Biochemist: The target is acylphosphatase from Changpingibacter yushuensis: MNEHNLAVEVRISGIVQGVGFRYWAWSVANELGVHGWVRNDPDGDVLAHLEGPEPAIATMIKRLHNGPRFARVTQVETVEGTFRGLRDFSMQ

The starting minibinder is: MDEEKRLHMELFLSDIADDYLNNPKLFKELKKAVDSGELSEEEIGLEEQSESARDQIDLDDEGVEEFKKMAIETIKYRVKKKSQ

Modelled complex:
């Protein structure tokens, strides 16, 4: 059974900067084998690009709804992204 | 201490420091504290940050105390560098 590779663009809102969110996301992505990047948006949100097998992406998105311990995630918005074949997950 | 855990502590602290120094009001307060020699754990929220690091990196009590020392030194360094 072949896994489907997806690419997803994500915007995470709430109290999500200043809480180690990018480090946390980097750690979770490596655990799940998800590639892409995460960065802080000037508006206070966290932005991410996620690539990988559908089950890993779904799990990653579920984890993003919680975040690290002192984050307060209020919204996770996802839209279809363009698969780029990235080979790691980076903090930007 | 485990070298891998120390690397993760450094990465975590790099993320936190970037956020703190990119906040103009917080940076101004941190610079004042660093210049006066009064930078405290409370001013950089180390109770919360160290418990988050404990959870995410699986630090024991000794690791948490080392994290706190690393955090103070990291913020001092970054504030001085940005002030140049």
């Amino acid at each position: 059974m072949n896994e489907h590779n997806l690419a997803v663009e994500v915007r995470i809102s709430g109290i999500v900067q200043g809480v180690g969110f990018r480090y946390w996301a980097w750690s979770v992505a490596n655990e799940l084998g998800v590639h892409g990047w995460v960065r802080n948006d000037p508006d206070g949100d966290v932005l991410a690009h996620l690539e990988g097998p559908e089950p890993a992406i779904a799990t990653m998105i579920k984890r993003l709804h919680n975040g690290p311990r002192f984050a307060r995630v209020t919204q996770v918005e996802t839209v279809e992204g363009t698969f780029r074949g990235l080979r790691d997950f980076s903090m930007q | 201490m485990d070298e891998e855990k120390r690397l993760h502590m450094e990465l975590f602290l790099s993320d936190i420091a970037d956020d703190y120094l990119n906040n103009p009001k917080l940076f101004k307060e941190l610079k004042k504290a660093v210049d006066s020699g009064e930078l405290s754990e409370e001013e950089i929220g180390l109770e919360e940050q160290s418990e988050s690091a404990r959870d995410q990196i699986d630090l024991d009590d000794e690791g948490v105390e080392e994290f706190k020392k690393m955090a103070i030194e990291t913020i001092k360094y970054r504030v001085k560098k940005k002030s140049q």

Structural biologist: Nothing here is measured; the structures and all effects on binding are computed predictions.

Biochemist: What does H8Y do in the binder's first helix?

Structural biologist: It is predicted to be deleterious. His8 hydrogen-bonds to target Tyr23 and rests against that ring and Trp26. With the larger tyrosine, which may not fit, no reliable binding mode emerges.

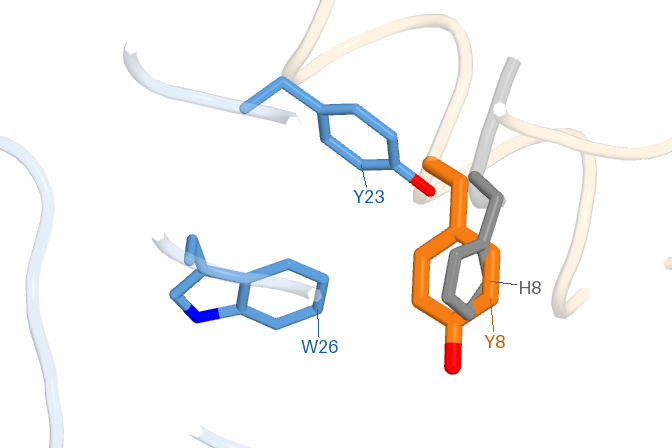
H8Y beside target Tyr23 and Trp26, with the old side chain gray, the new one orange and target residues blue. These views use one predicted model apiece and draw its polar contacts as dashes; the text counts only contacts that most of the models share.

Biochemist: What about D18E, G45N and D55E together?

Structural biologist: The predicted effect is positive, and this mutant becomes the parent. In helix 1, Asp18 only grazes target Arg22, whereas the longer Glu18 forms a salt bridge with it. In helix 3, Glu55 loses Asp55's bridge to target Arg69. Loop position 45 has no lasting target contact either way. The new bridge may help, but no substitution is tested alone.

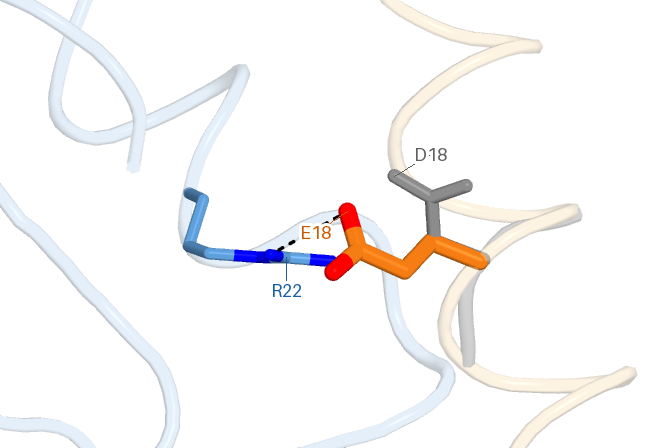
D18E near target Arg22.

Biochemist: And E48S, in helix 3?

Structural biologist: That is predicted to be deleterious. Both side chains lie against target Phe70, so the contacts give no clear reason, though serine offers less surface and favors helices less.

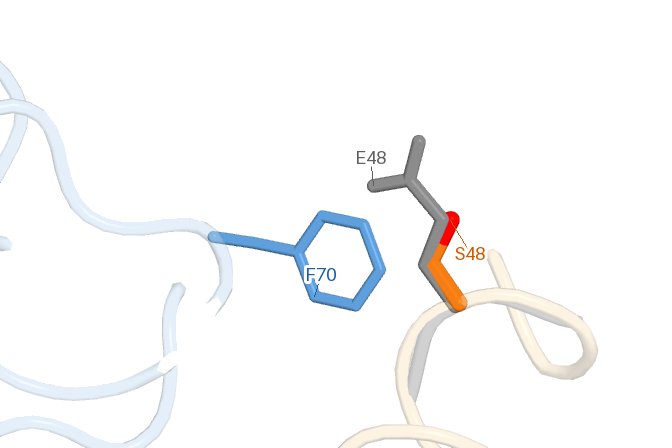
E48S beside target Phe70.

Biochemist: How does L21V fare in helix 1?

Structural biologist: It is predicted to be beneficial and is carried forward. Neither residue touches the target consistently, so the contacts don't explain the gain.

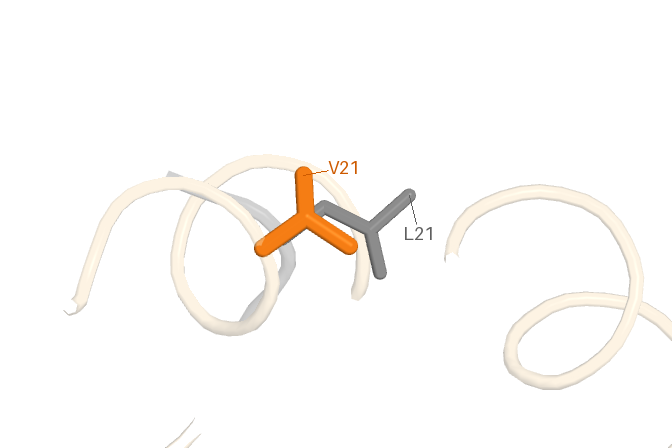
L21V, with no target residue near enough to draw.

Biochemist: Suppose E18R is paired with E48L?

Structural biologist: The predicted effect is strongly negative. The parent's Glu18 pairs with target Arg22 and its Glu48 leans on Phe70, but the mutant has no dependable placement. Arginine facing arginine could repel, although Leu48 may share the blame.

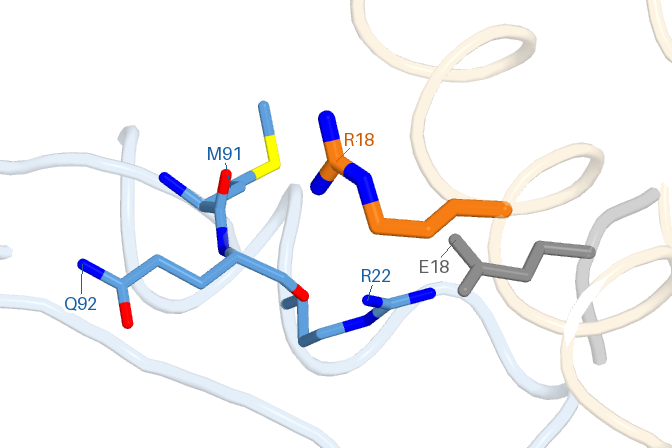
E18R with target Arg22, Met91 and Gln92.

Biochemist: What happens with D15H and S52L?

Structural biologist: They are predicted to be highly deleterious, leaving the complex uncertain. Binder Asp15, in helix 1, salt-bridges to target Arg22 and hydrogen-bonds to the backbone of Arg22 and Tyr23. Histidine lacks the carboxylate for that job. In helix 3, replacing little Ser52 with leucine might also crowd target Phe70.

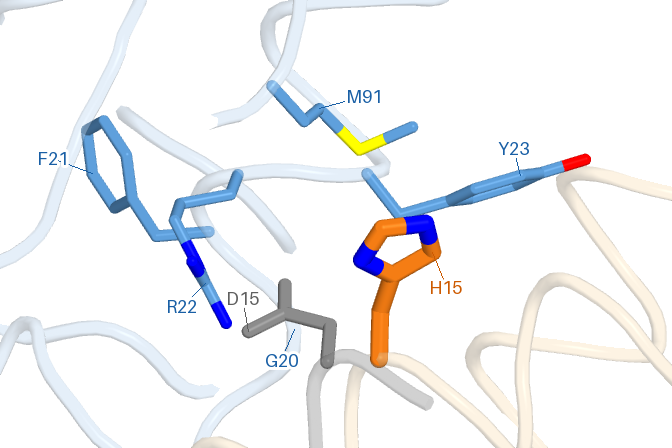
D15H with target Gly20, Phe21, Arg22, Tyr23 and Met91.

Biochemist: And F12I, in helix 1?

Structural biologist: It has a large negative predicted effect. Isoleucine still meets target Tyr23, but binder Leu11 loses target Met91, and binder Ile16 loses target Val19. Exchanging a flat ring for a branched side chain may shift how the helix sits.

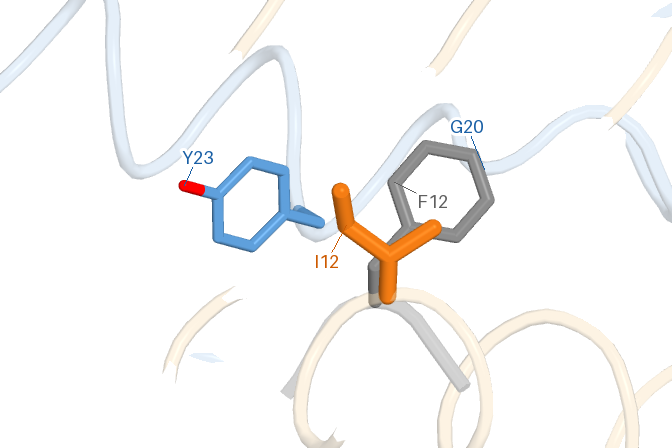
F12I near target Gly20 and Tyr23.

Biochemist: What of F12Y with D15E?

Structural biologist: This pair is predicted to be beneficial and joins the parent. Tyr12 keeps target Tyr23 and adds Gly20. Glu15 retains the Arg22 salt bridge, reaches Met91 and extends its hydrogen bonding to the backbone of Phe21, as well as Arg22 and Tyr23. Those target residues begin a helix, where exposed backbone NH groups suit a carboxylate. Some packing on Tyr23 goes at position 15, and binder Leu11 loses target Trp26.

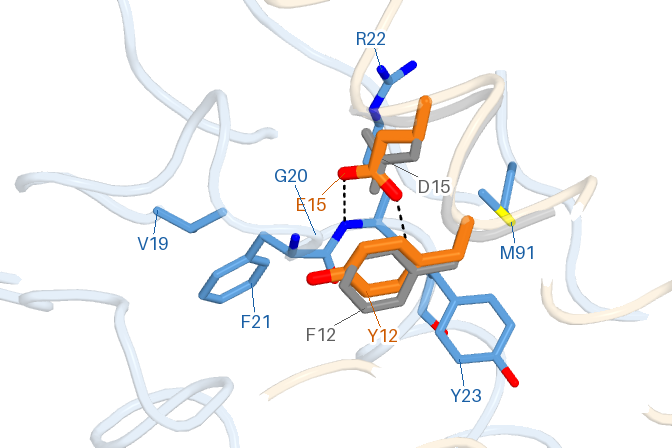
D15E and F12Y with target Val19, Gly20, Phe21, Arg22, Tyr23 and Met91.

Biochemist: How about E15N plus Q49V?

Structural biologist: The predicted effect is strongly negative. Uncharged Asn15 still touches target Arg22 and bonds to Tyr23's backbone, but loses the salt bridge and the other bonds to the target backbone. In helix 3, Val49 cannot replace Gln49's hydrogen bond to the backbone of target Gly18. Either loss could matter.

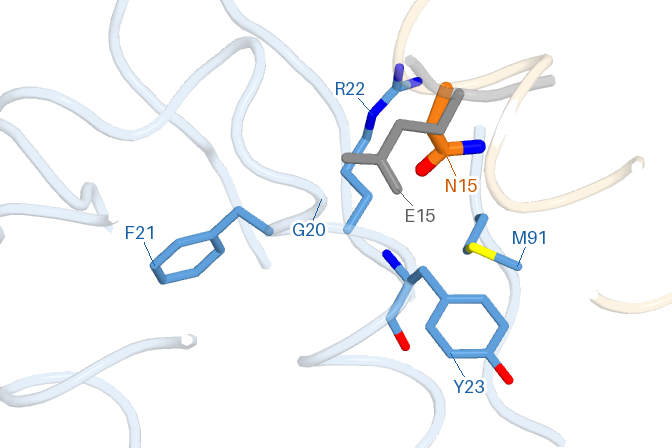
E15N with target Gly20, Phe21, Arg22, Tyr23 and Met91.

Biochemist: And L11F with Y20F, both in helix 1?

Structural biologist: They are predicted to be very deleterious. Phe11 sits against target Tyr23 as leucine does, and binder Phe20 rests on target Gly18, which the tyrosine only brushes. These contacts leave the drop unexplained.

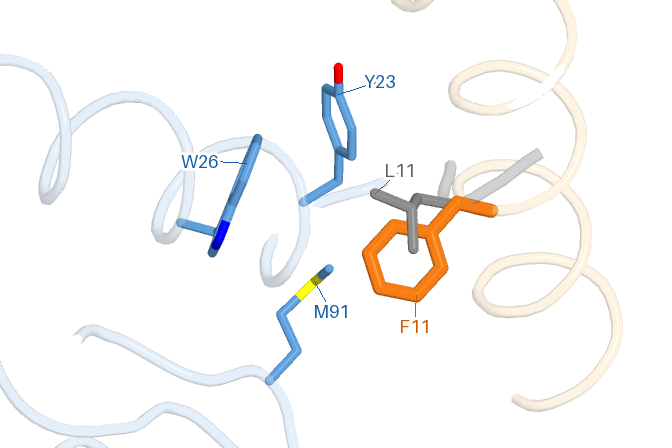
L11F near target Tyr23, Trp26 and Met91.

Biochemist: What comes of Y12F, D19E and S52F?

Structural biologist: A large negative effect is predicted, with no trustworthy pose. The parent's Asp19, in helix 1, salt-bridges to target Arg22 and hydrogen-bonds to Asn40 and the Gly18 backbone. Glutamate may be too long for that network, or Phe52 too bulky beside target Phe70. Phe12 is less suspect, since earlier parents accommodate it.

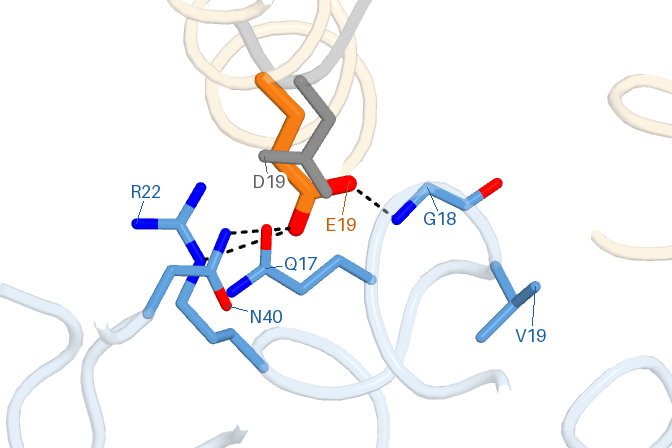
D19E with target Gln17, Gly18, Val19, Arg22 and Asn40.

Biochemist: Does I75F, in helix 4, make a difference?

Structural biologist: It is predicted to be strongly deleterious. Neither residue has a persistent target contact, and binder Glu15 even gains contacts with target Arg22 and Tyr23. The interface offers no explanation; perhaps the ring disturbs the binder's own packing.

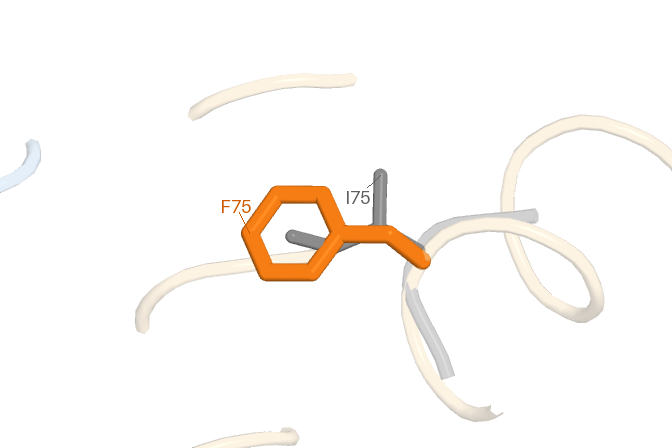
I75F, with no target residue within drawing range.

Biochemist: What if E15D is made alone?

Structural biologist: The predicted effect is negative. Asp15 keeps the salt bridge to target Arg22 but loses Met91 and the Phe21 backbone bond, although binder Leu11 regains target Trp26. With Tyr12 unchanged, this isolates position 15 and suggests that glutamate's extra reach matters.

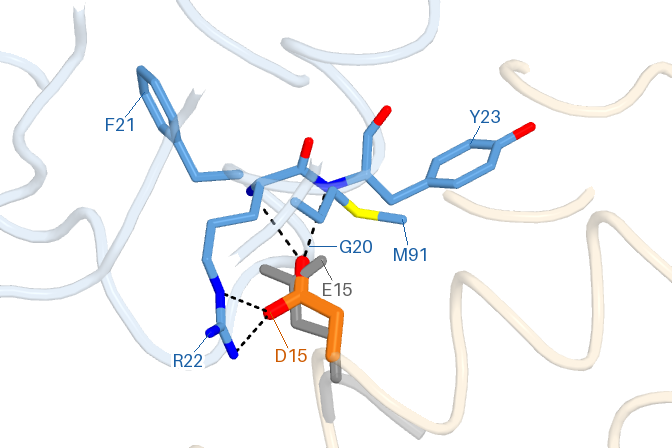
E15D with target Gly20, Phe21, Arg22, Tyr23 and Met91.

Biochemist: How do E18Q, D19L and E55M do?

Structural biologist: They are predicted to be highly deleterious, and the binder finds no convincing position. Losing Glu18 and Asp19 removes acidic partners of target Arg22, and a leucine side chain cannot hydrogen-bond. Glu55 only skims target Arg69 in the parent, so I suspect the helix 1 substitutions more.

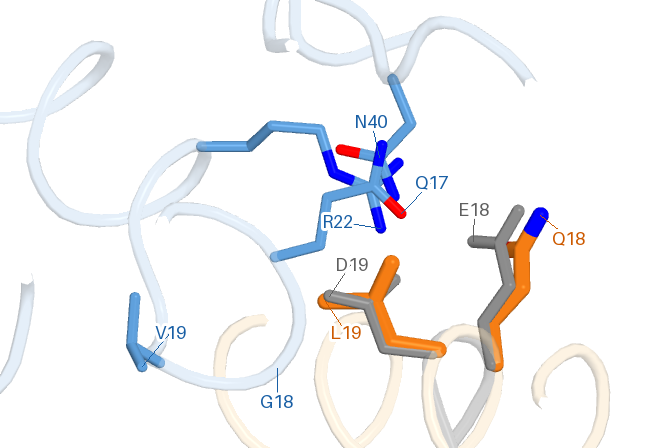
D19L and E18Q, overlaid on the parent's pose, with target Gln17, Gly18, Val19, Arg22 and Asn40.

Biochemist: And I16E with E18I?

Structural biologist: Their predicted effect is strongly negative, with the binding mode unresolved. The parent's Ile16 makes a hydrophobic contact with target Val19, while Glu18 pairs with Arg22. The mutant would put charge by the valine and hydrocarbon by the arginine, plausibly a mismatch at both sites.

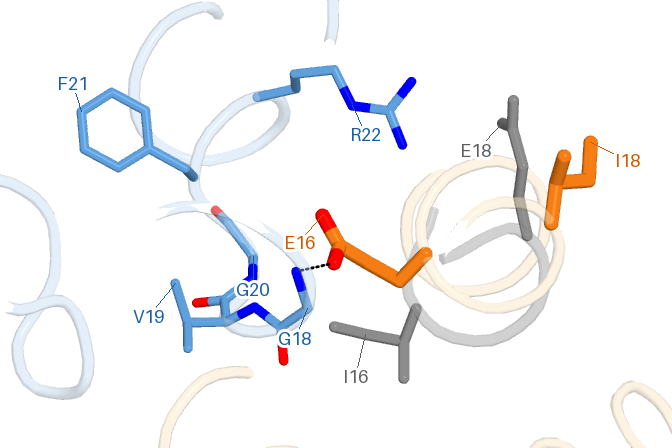
I16E and E18I with target Gly18, Val19, Gly20, Phe21 and Arg22.

Biochemist: What about D19Q and Q56F?

Structural biologist: The combination is predicted to be severely deleterious and yields no credible complex. Glutamine removes Asp19's charge beside target Arg22. In helix 3, Gln56 lies against target Tyr23 and Trp24, where a rigid ring may not fit. Their effects cannot be separated.

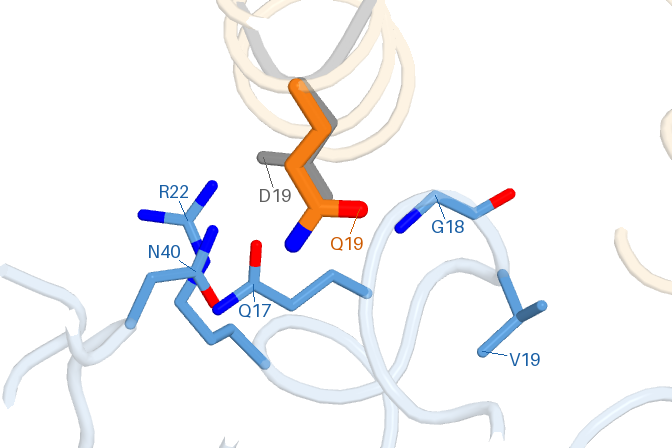
D19Q, superimposed on the parent's pose, with target Gln17, Gly18, Val19, Arg22 and Asn40.

Biochemist: Take E48D together with Q56E.

Structural biologist: The model predicts a large negative effect. Asp48 still touches target Phe70, and Glu56 still touches Tyr23 and Trp24. Binder Ile16 loses target Val19, while Leu11 picks up Trp26. Burying a charge against aromatic rings may be costly, as may shortening residue 48.

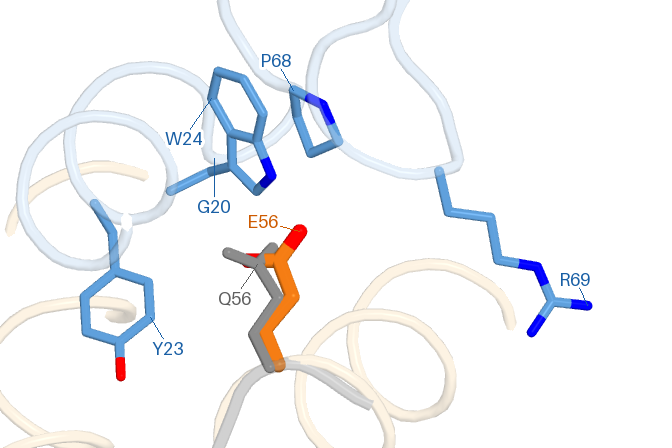
Q56E with target Gly20, Tyr23, Trp24, Pro68 and Arg69.

Biochemist: And E51I, in helix 3?

Structural biologist: It is predicted to be beneficial, giving a new parent. Glu51 salt-bridges to target Arg69 and touches Phe70. Isoleucine gives up the bridge but packs against both, and binder Leu11 recovers target Trp26. Covering the ring and arginine's aliphatic stem seems worth more than this ion pair.

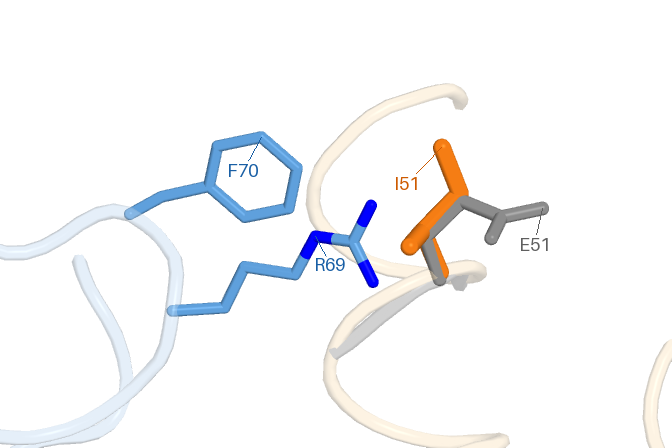
E51I beside target Arg69 and Phe70.

Biochemist: What do E15P, Q49H and Q56R do?

Structural biologist: Their predicted effect is strongly negative. Pro15 keeps only a bond from its own backbone to target Arg22, and may distort helix 1. His49 preserves the bond to target Gly18 and adds Val19. Arg56 keeps target Tyr23, loses Trp24 and gains Ser27 and a bridge to Glu31, but approaches the like-charged Arg63. Losing Glu15's network is my main suspect.

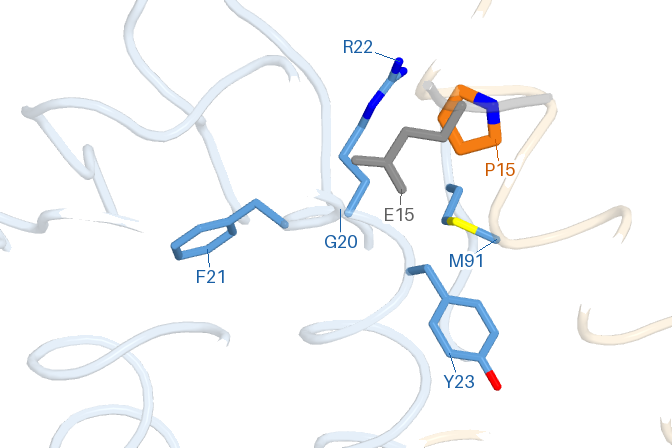
E15P with target Gly20, Phe21, Arg22, Tyr23 and Met91.

Biochemist: Which design is best overall?

Structural biologist: The one carrying F12Y, D15E, D18E, L21V, G45N, E51I and D55E. It is predicted to be far better than the start, with a confidently modelled interface: MDEEKRLHMELYLSEIAEDYVNNPKLFKELKKAVDSGELSEEEINLEEQSISAREQIDLDDEGVEEFKKMAIETIKYRVKKKSQ

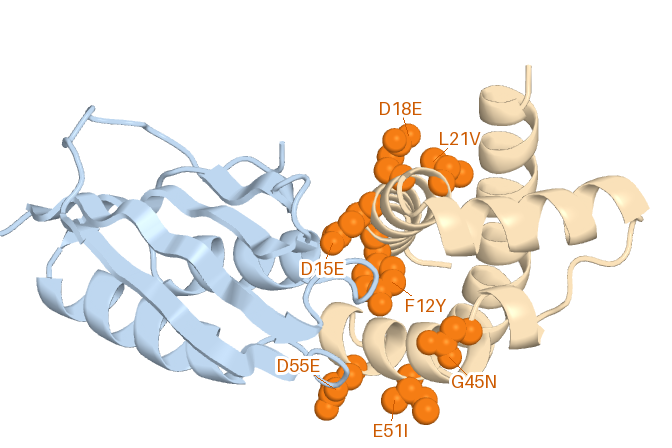
The final complex, with the target pale blue, the binder pale orange and substituted side chains as orange spheres.

Biochemist: So what does this target want from a binder?

Structural biologist: The predictions favor acidic side chains around target Arg22: glutamate at binder position 15, long enough to cap the target helix, and aspartate at 19, which also bonds to Gly18 and Asn40. Glu18 may help, though its bridge is not a steady feature of the final model.

Around target Tyr23, Trp24 and Trp26, they favor keeping binder His8, Leu11, an aromatic ring at 12, neutral Gln56 and Ile57. Binder Ile16 covers target Val19, and Gln49 bonds to the Gly18 backbone. At target Arg69 and Phe70, they favor hydrophobic Ile51 alongside Glu48 and a small Ser52, with Glu55 bridging to Arg69 in the final model.

They disfavor tyrosine at 8, isoleucine at 12, serine at 48 and phenylalanine at 75, even though that last position lies outside the interface. Removing the acids near Arg22, adding bulk at 52 and putting charge at 16 or 56 also look unfavorable, but that evidence comes only from combined substitutions.